Target, a DUF402 domain-containing protein from Bacillales: MLKRKYGSRYDWKRILKRSYVERYIVSPEFEGYVTLFRMHTVSAPLHKTYEGKSVCIADEGFSWMQHFPTGKRYSVTTVFNGDNEIVQWYIDICSENGYCETNGPWMDDMFLDLIVLPTENSGE

Starting nanobody, numbered sequentially along its chain: QVQLQESGGGLVQAGGSLRLSCAASGSISSLDLMTWYRQAPGKQREWVATMFFEDLIFYASSVEGRFTLSRDNAKNTVYLQMNSLKPEDTAVYYCNLYRGISSYWGQGTQVTVSS

Folding the sequences together gives this model.
Amino acid sequence: MLKRKYGSRYDWKRILKRSYVERYIVSPEFEGYVTLFRMHTVSAPLHKTYEGKSVCIADEGFSWMQHFPTGKRYSVTTVFNGDNEIVQWYIDICSENGYCETNGPWMDDMFLDLIVLPTENSGE
Amino acid sequence: QVQLQESGGGLVQAGGSLRLSCAASGSISSLDLMTWYRQAPGKQREWVATMFFEDLIFYASSVEGRFTLSRDNAKNTVYLQMNSLKPEDTAVYYCNLYRGISSYWGQGTQVTVSS
Repeated sequence: MLKRKYGSRYDWKRILKRSYVERYIVSPEFEGYVTLFRMHTVSAPLHKTYEGKSVCIADEGFSWMQHFPTGKRYSVTTVFNGDNEIVQWYIDICSENGYCETNGPWMDDMFLDLIVLPTENSGE
Repeated sequence: QVQLQESGGGLVQAGGSLRLSCAASGSISSLDLMTWYRQAPGKQREWVATMFFEDLIFYASSVEGRFTLSRDNAKNTVYLQMNSLKPEDTAVYYCNLYRGISSYWGQGTQVTVSS
């Protein structure tokens, strides 16, 4: 069973007020849509727990940036907190990604994902 | 591997201006996230500004209207123009680049604002 998710998250009721930008990027490293939305007003913060650690992933001032690489079967969401620090990357495996004139870039989620958290002391 | 080098720090009177530079060792992609942070002694690192897509810039509320982030792709350099400086802006300023999940930091440049 597949669920189509849009970079805009236009139907996500938690976000009451947002700004939204989308760009199509062509570069040697990447071709595809990139979306960015910033949460100005939310109904409640959203936390996820990873191995006992609580991580806030949505709240006022947060931004989600999502990469939709053309012809690839994955999509990446980067979560920024209110101080514009990255708090996680969320990698979705999808059957395809595309573009809808009404709602923008999308991917058909296969409900297989990987969460990557940044290191506390920076660098690789 | 990207190397970053900040420059342009110094001592300046309150109300003055400085321009910081962050020179990268190679080309900066439109997908790279270019960020300035600052850290005063004994305090946590504070976010200052981030550039998305070469043209969309978010600023911390404490600096919005006073600081301006820009880039020169031909020189692989990002600039932070700091106007109307206050003693509270005193800190070591660090340039950061995210490329994918990799994070690269410069060594920092000291800014001191005297009253």

All structures and outcomes here are computed predictions, untested by experiment.

## Round 1: positions 50 and 53

Q: Binder T50 hydrogen-bonds to target N84, and F53 packs against target R23, V34 and L36. With T50->H/F53->D, how would the binder fare?

A: Likely far worse than the starting design. No reliable binding mode emerges. Burying a charge beside nonpolar V34 and L36 may be costly, though the histidine could also be responsible.

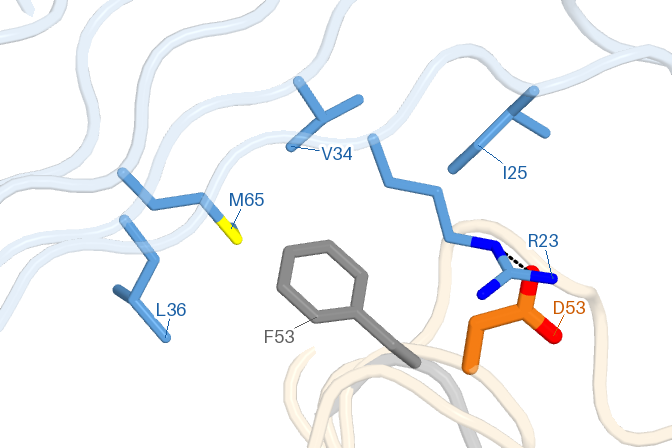
F53->D near target R23, V34 and L36, with old side chains gray, new ones orange and target residues blue. In every panel, a dashed line is a polar contact in that particular model; the text goes by what most predictions agree on, which may be fewer bonds.

## Round 2: positions 50 and 58

Q: Binder T50 bonds to target N84, while F58 rests on target L36 and R38. Does binding survive T50->A/F58->A intact?

A: No, it is predicted to weaken sharply, and the binder cannot be placed with confidence. Two alanines remove both a hydroxyl and a ring, probably leaving too little to engage this patch.

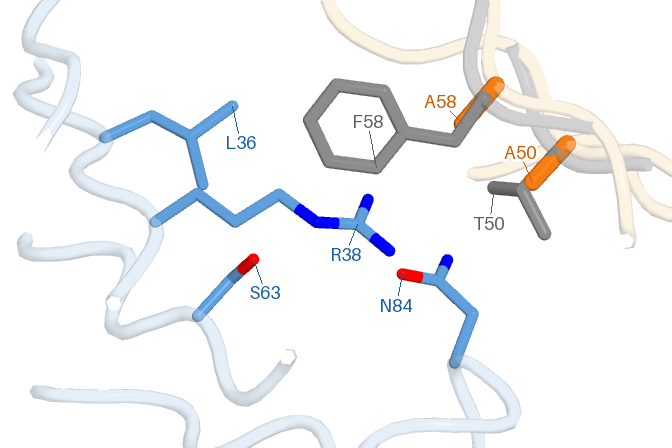
T50->A/F58->A laid onto the earlier pose, near target L36, R38 and N84.

## Round 3: positions 50 and 52

Q: Binder T50 and F52 both touch target N84, and F52 also meets target L36 and F80. After T50->Y/F52->V, does the binder bind more or less avidly?

A: Much less avidly, the prediction suggests, with no dependable pose. Tyrosine may crowd N84, or valine may fall short of the hydrophobic surface.

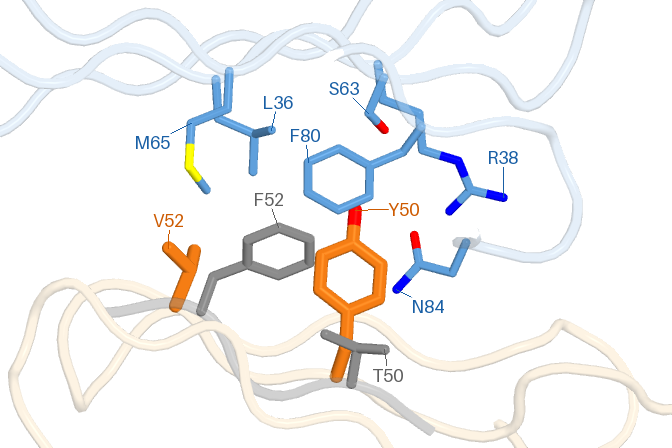
T50->Y/F52->V near target L36, F80 and N84.

## Round 4: position 58

Q: Binder F58, in CDR2, lies against target L36 and R38. Does F58->Y reduce affinity?

A: No, it raises predicted affinity, and this variant becomes the working design. Y58 keeps both contacts, while binder framework residue Y37 gains a hydrogen bond to the backbone of target N84. Tyrosine plausibly suits this partly polar site by preserving the packing and adding a hydroxyl.

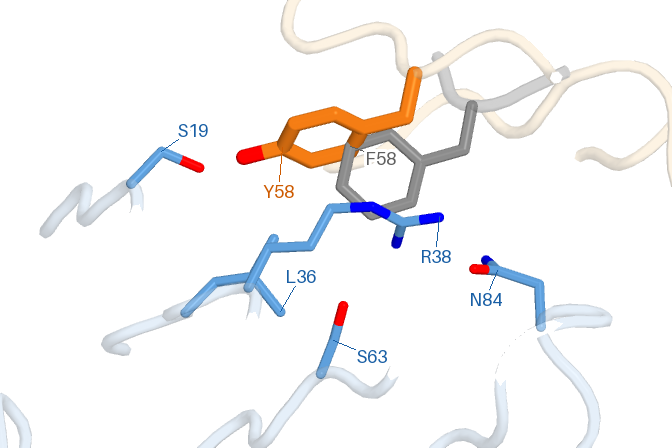
F58->Y near target S19, L36 and R38.

## Round 5: positions 52 and 56

Q: Binder F52 covers target L36, M65 and F80, and L56 touches target V21. How would F52->L/L56->M compare with the working design?

A: Likely far worse, and the predicted placement becomes unreliable. Both replacements are hydrophobic, so shape may matter as much as nonpolar character here.

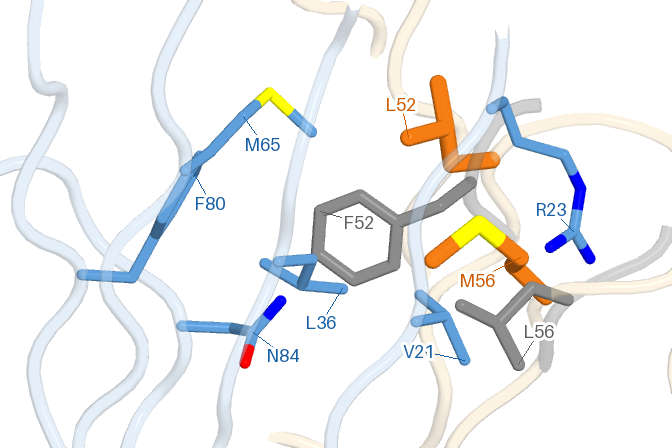
F52->L/L56->M laid onto the earlier pose, near target V21, L36, M65 and F80.

## Round 6: position 53

Q: Binder F53 sits against target R23, V34 and M65. Does binding come through F53->Y intact?

A: No, it is expected to weaken. Y53 keeps V34 and M65 but loses R23. New contacts from binder W47 to target R38 and binder Y98 to the backbone of target I86 do not compensate. The hydroxyl may fit poorly in this largely nonpolar site.

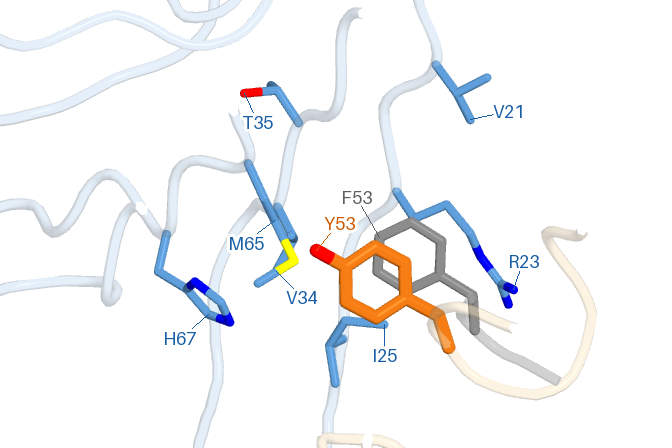
F53->Y near target R23, V34 and M65.

## Round 7: position 50

Q: Binder T50 makes a hydrogen bond to target N84. After T50->L, is binding more or less avid?

A: Less avid, by the prediction. Leucine touches N84 but its side chain cannot hydrogen-bond, which suggests that a small polar residue serves better.

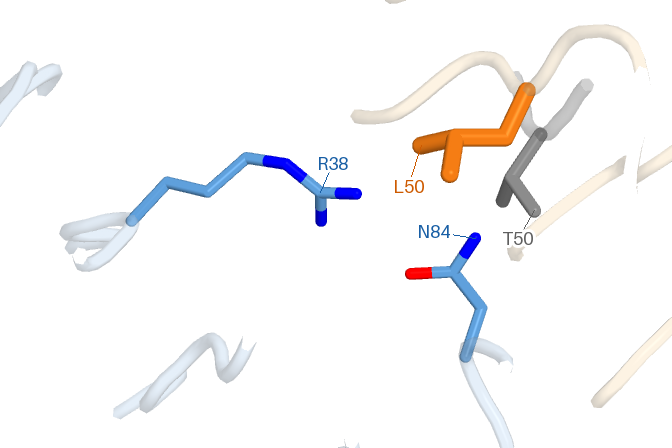
T50->L near target R38 and N84.

## Round 8: positions 29 and 103

Q: Binder S29 in CDR1 and S103 in CDR3 have no stable contact with the target. Does S29->R/S103->N lower affinity?

A: No, computed affinity rises, and both substitutions join the working design. Binder R29 forms a salt bridge with target E29, and binder N103 reaches target S122. The longer side chains seem to extend the interface to these loops, though their contributions cannot be separated.

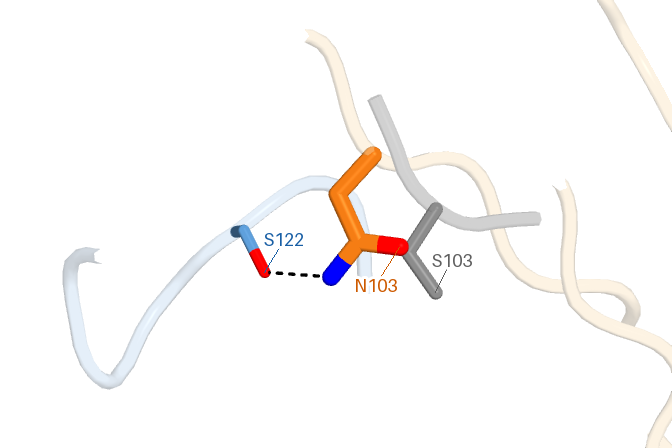
S103->N beside target S122.

## Round 9: positions 29 and 98

Q: Binder R29 pairs with target E29, and Y98 packs against target I86 and W89. Were the binder to carry R29->S/Y98->G, how would it fare?

A: Likely far worse than the working design. Neither new residue holds a contact, and the binder shifts position. Serine was present at 29 before round 8, so the size of the drop casts suspicion on losing the Y98 ring.

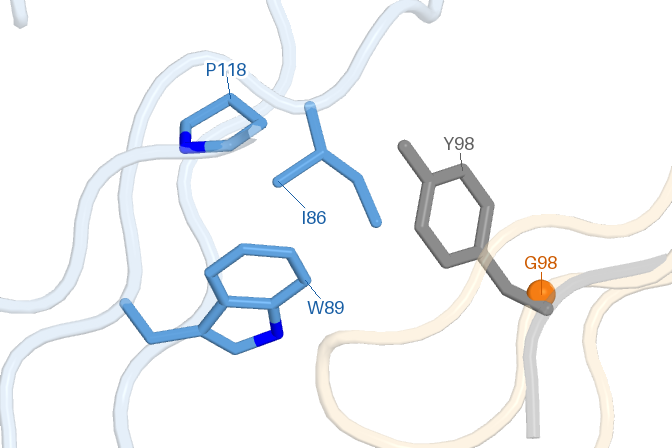
Y98->G near target I86, W89 and P118.

## Round 10: positions 33 and 101

Q: Binder L33 touches target M65 and F80, while I101 leans on target W89. Does binding survive L33->V/I101->F?

A: Yes, and it is predicted to improve, so both are carried forward. V33 retains only F80, and F101 packs against W89. Binder L31 gains target V34, Y37 bonds to the backbone of target D83, and T50 packs against target N84, while Y58 loses target L36. The smaller valine may allow closer seating, or the new ring may suit tryptophan better.

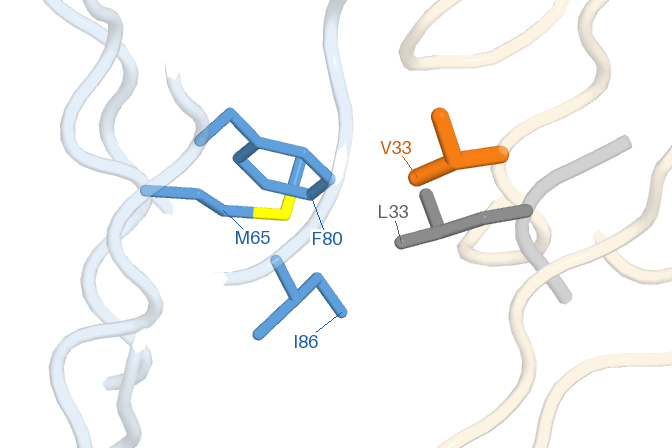
L33->V near target M65, F80 and I86.

## Round 11: positions 52 and 56

Q: Binder F52 contacts target L36, M65 and F80, with L56 against target V21. Does F52->L/L56->E make binding more or less avid?

A: Far less avid, as modelled. L52 keeps the same partners, and E56 trades V21 for a salt bridge with target R23, so contacts alone hardly explain the drop. F52->L is shared with round 5, making it a suspect, but position 56 changes both times.

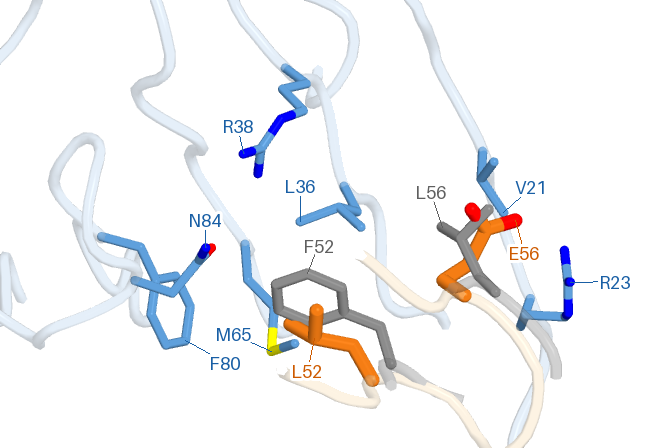
F52->L/L56->E near target V21, R23, L36, M65 and F80.

## Round 12: positions 103 and 104

Q: Binder N103 now only grazes target S122 and G123, and Y104 has no lasting contact. Does N103->I/Y104->F reduce affinity?

A: No, predicted affinity stays about level, and the working design is retained. I103 brushes target W89, P118 and S122, while F104 stays clear. Binder V33, Y98 and F101 pick up target M65, F80 and V76, respectively, without evident benefit. Both substituted positions seem peripheral.

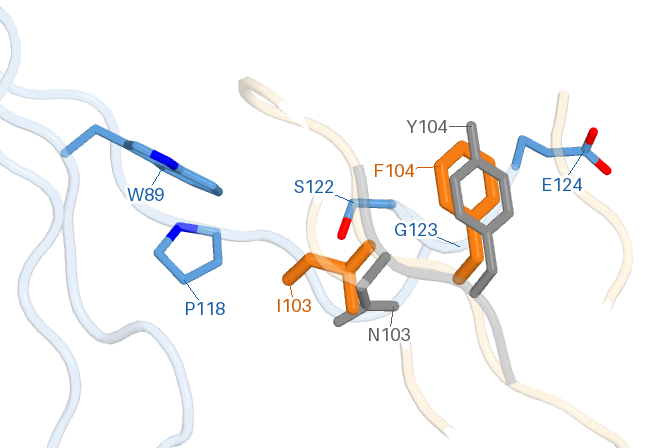
N103->I/Y104->F near target W89, P118 and S122.

## Round 13: positions 52 and 53

Q: Together, binder F52 and F53 cover target V21, R23, V34, L36, M65 and F80. How would F52->S/F53->I fare against the working design?

A: Likely far worse. S52 only skims L36 and M65, and I53 keeps just V21 and L36. Binder Y98 gains target T78 and F80, but V33 loses F80 and Y37 loses its bond to target D83. Smaller side chains probably leave the hydrophobic patch underfilled.

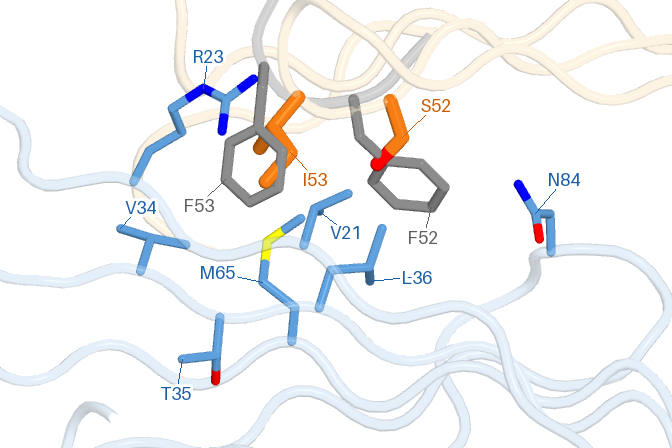
F52->S/F53->I near target V21, V34, L36 and M65.

## Round 14: position 53

Q: Binder F53 nestles among target V21, R23, V34, L36 and M65. Does binding stay intact with F53->Q?

A: No, it weakens greatly in the prediction. Q53 makes only glancing contact with target R23, I25 and V34. With round 6, this suggests that the site favors a large, wholly nonpolar ring.

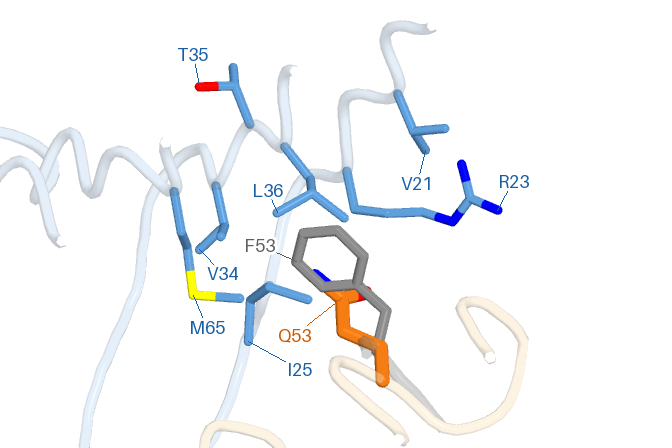
F53->Q near target R23, I25 and V34.

## Round 15: positions 33 and 58

Q: Binder V33 touches target F80, while Y58 hydrogen-bonds to target S19 and lies against R38. After V33->Y/Y58->S, is binding more or less avid?

A: Much less avid, it is predicted. Y33 reaches target F80 and I86, but S58 scarcely meets target R38 and N84. The contacts that binder L31, Y37 and T50 gained in round 10 disappear. Tyrosine may wedge the surfaces apart, and serine may be too short.

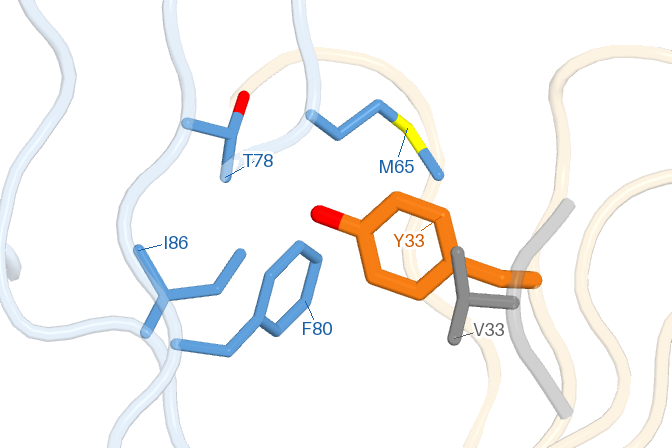
V33->Y near target M65, F80 and I86.

## Round 16: positions 58 and 103

Q: Binder Y58 engages target S19 and R38, and N103 lightly touches target S122 and G123. Does Y58->Q/N103->T cost affinity?

A: No, expected affinity is about the same, and neither substitution is kept. Q58 packs against R38 and hydrogen-bonds to it and to target N84, while T103 holds no contact. A long polar side chain can apparently stand in for the ring at 58.

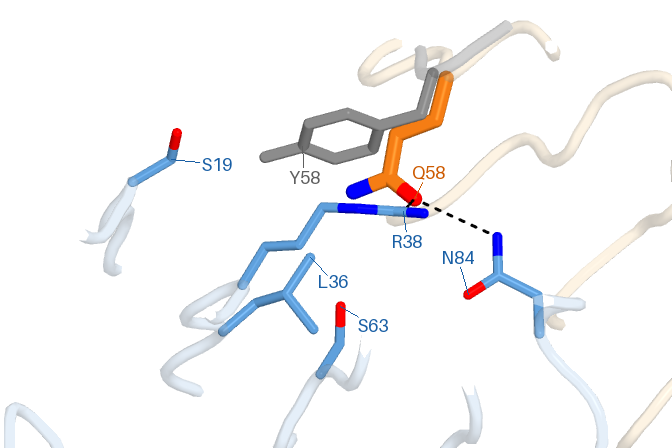
Y58->Q near target S19, R38 and N84.

## The best design

The working design from round 10 is best overall, carrying S29->R/L33->V/F58->Y/I101->F/S103->N. It is predicted to bind far better than the start, with a confidently modelled interface.

Its sequence: QVQLQESGGGLVQAGGSLRLSCAASGSIRSLDVMTWYRQAPGKQREWVATMFFEDLIYYASSVEGRFTLSRDNAKNTVYLQMNSLKPEDTAVYYCNLYRGFSNYWGQGTQVTVSS

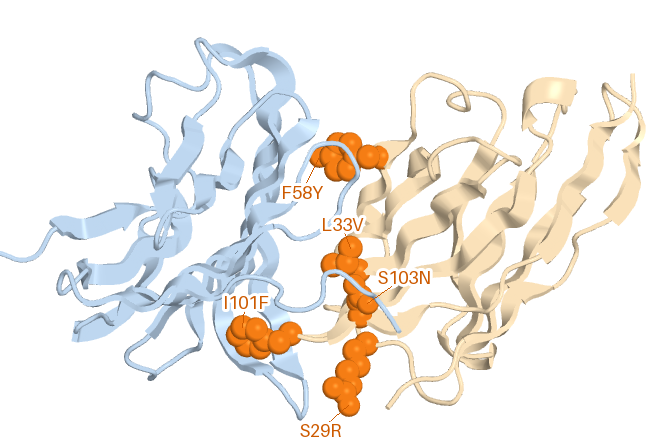
The final complex, with the target pale blue, the binder pale orange and side chains that differ from the start as orange spheres.

## What this target wants

The predictions favor binder F52 and F53 over the target's hydrophobic strand surface of V21, V34, L36, M65 and F80. The evidence is clearest at 53, where even tyrosine is unfavorable. Binder L31, a compact V33 and L56 extend this cover, while Y98 and F101 meet target I86 and W89.

Around that core, they favor polar partners: a small hydrogen-bonding T50 for target N84, Y37 for the backbone of target D83 and N84, and tyrosine or perhaps glutamine at 58 for target R38. Binder R29 and D55 complement the charges of target E29 and R23. Positions 103 and 104 appear tolerant.

Avoid polar side chains at 53 and leucine at 50. On the less certain evidence of paired substitutions, also avoid removing the rings at 52 and 98, adding bulk at 33 or shortening 58 to alanine or serine.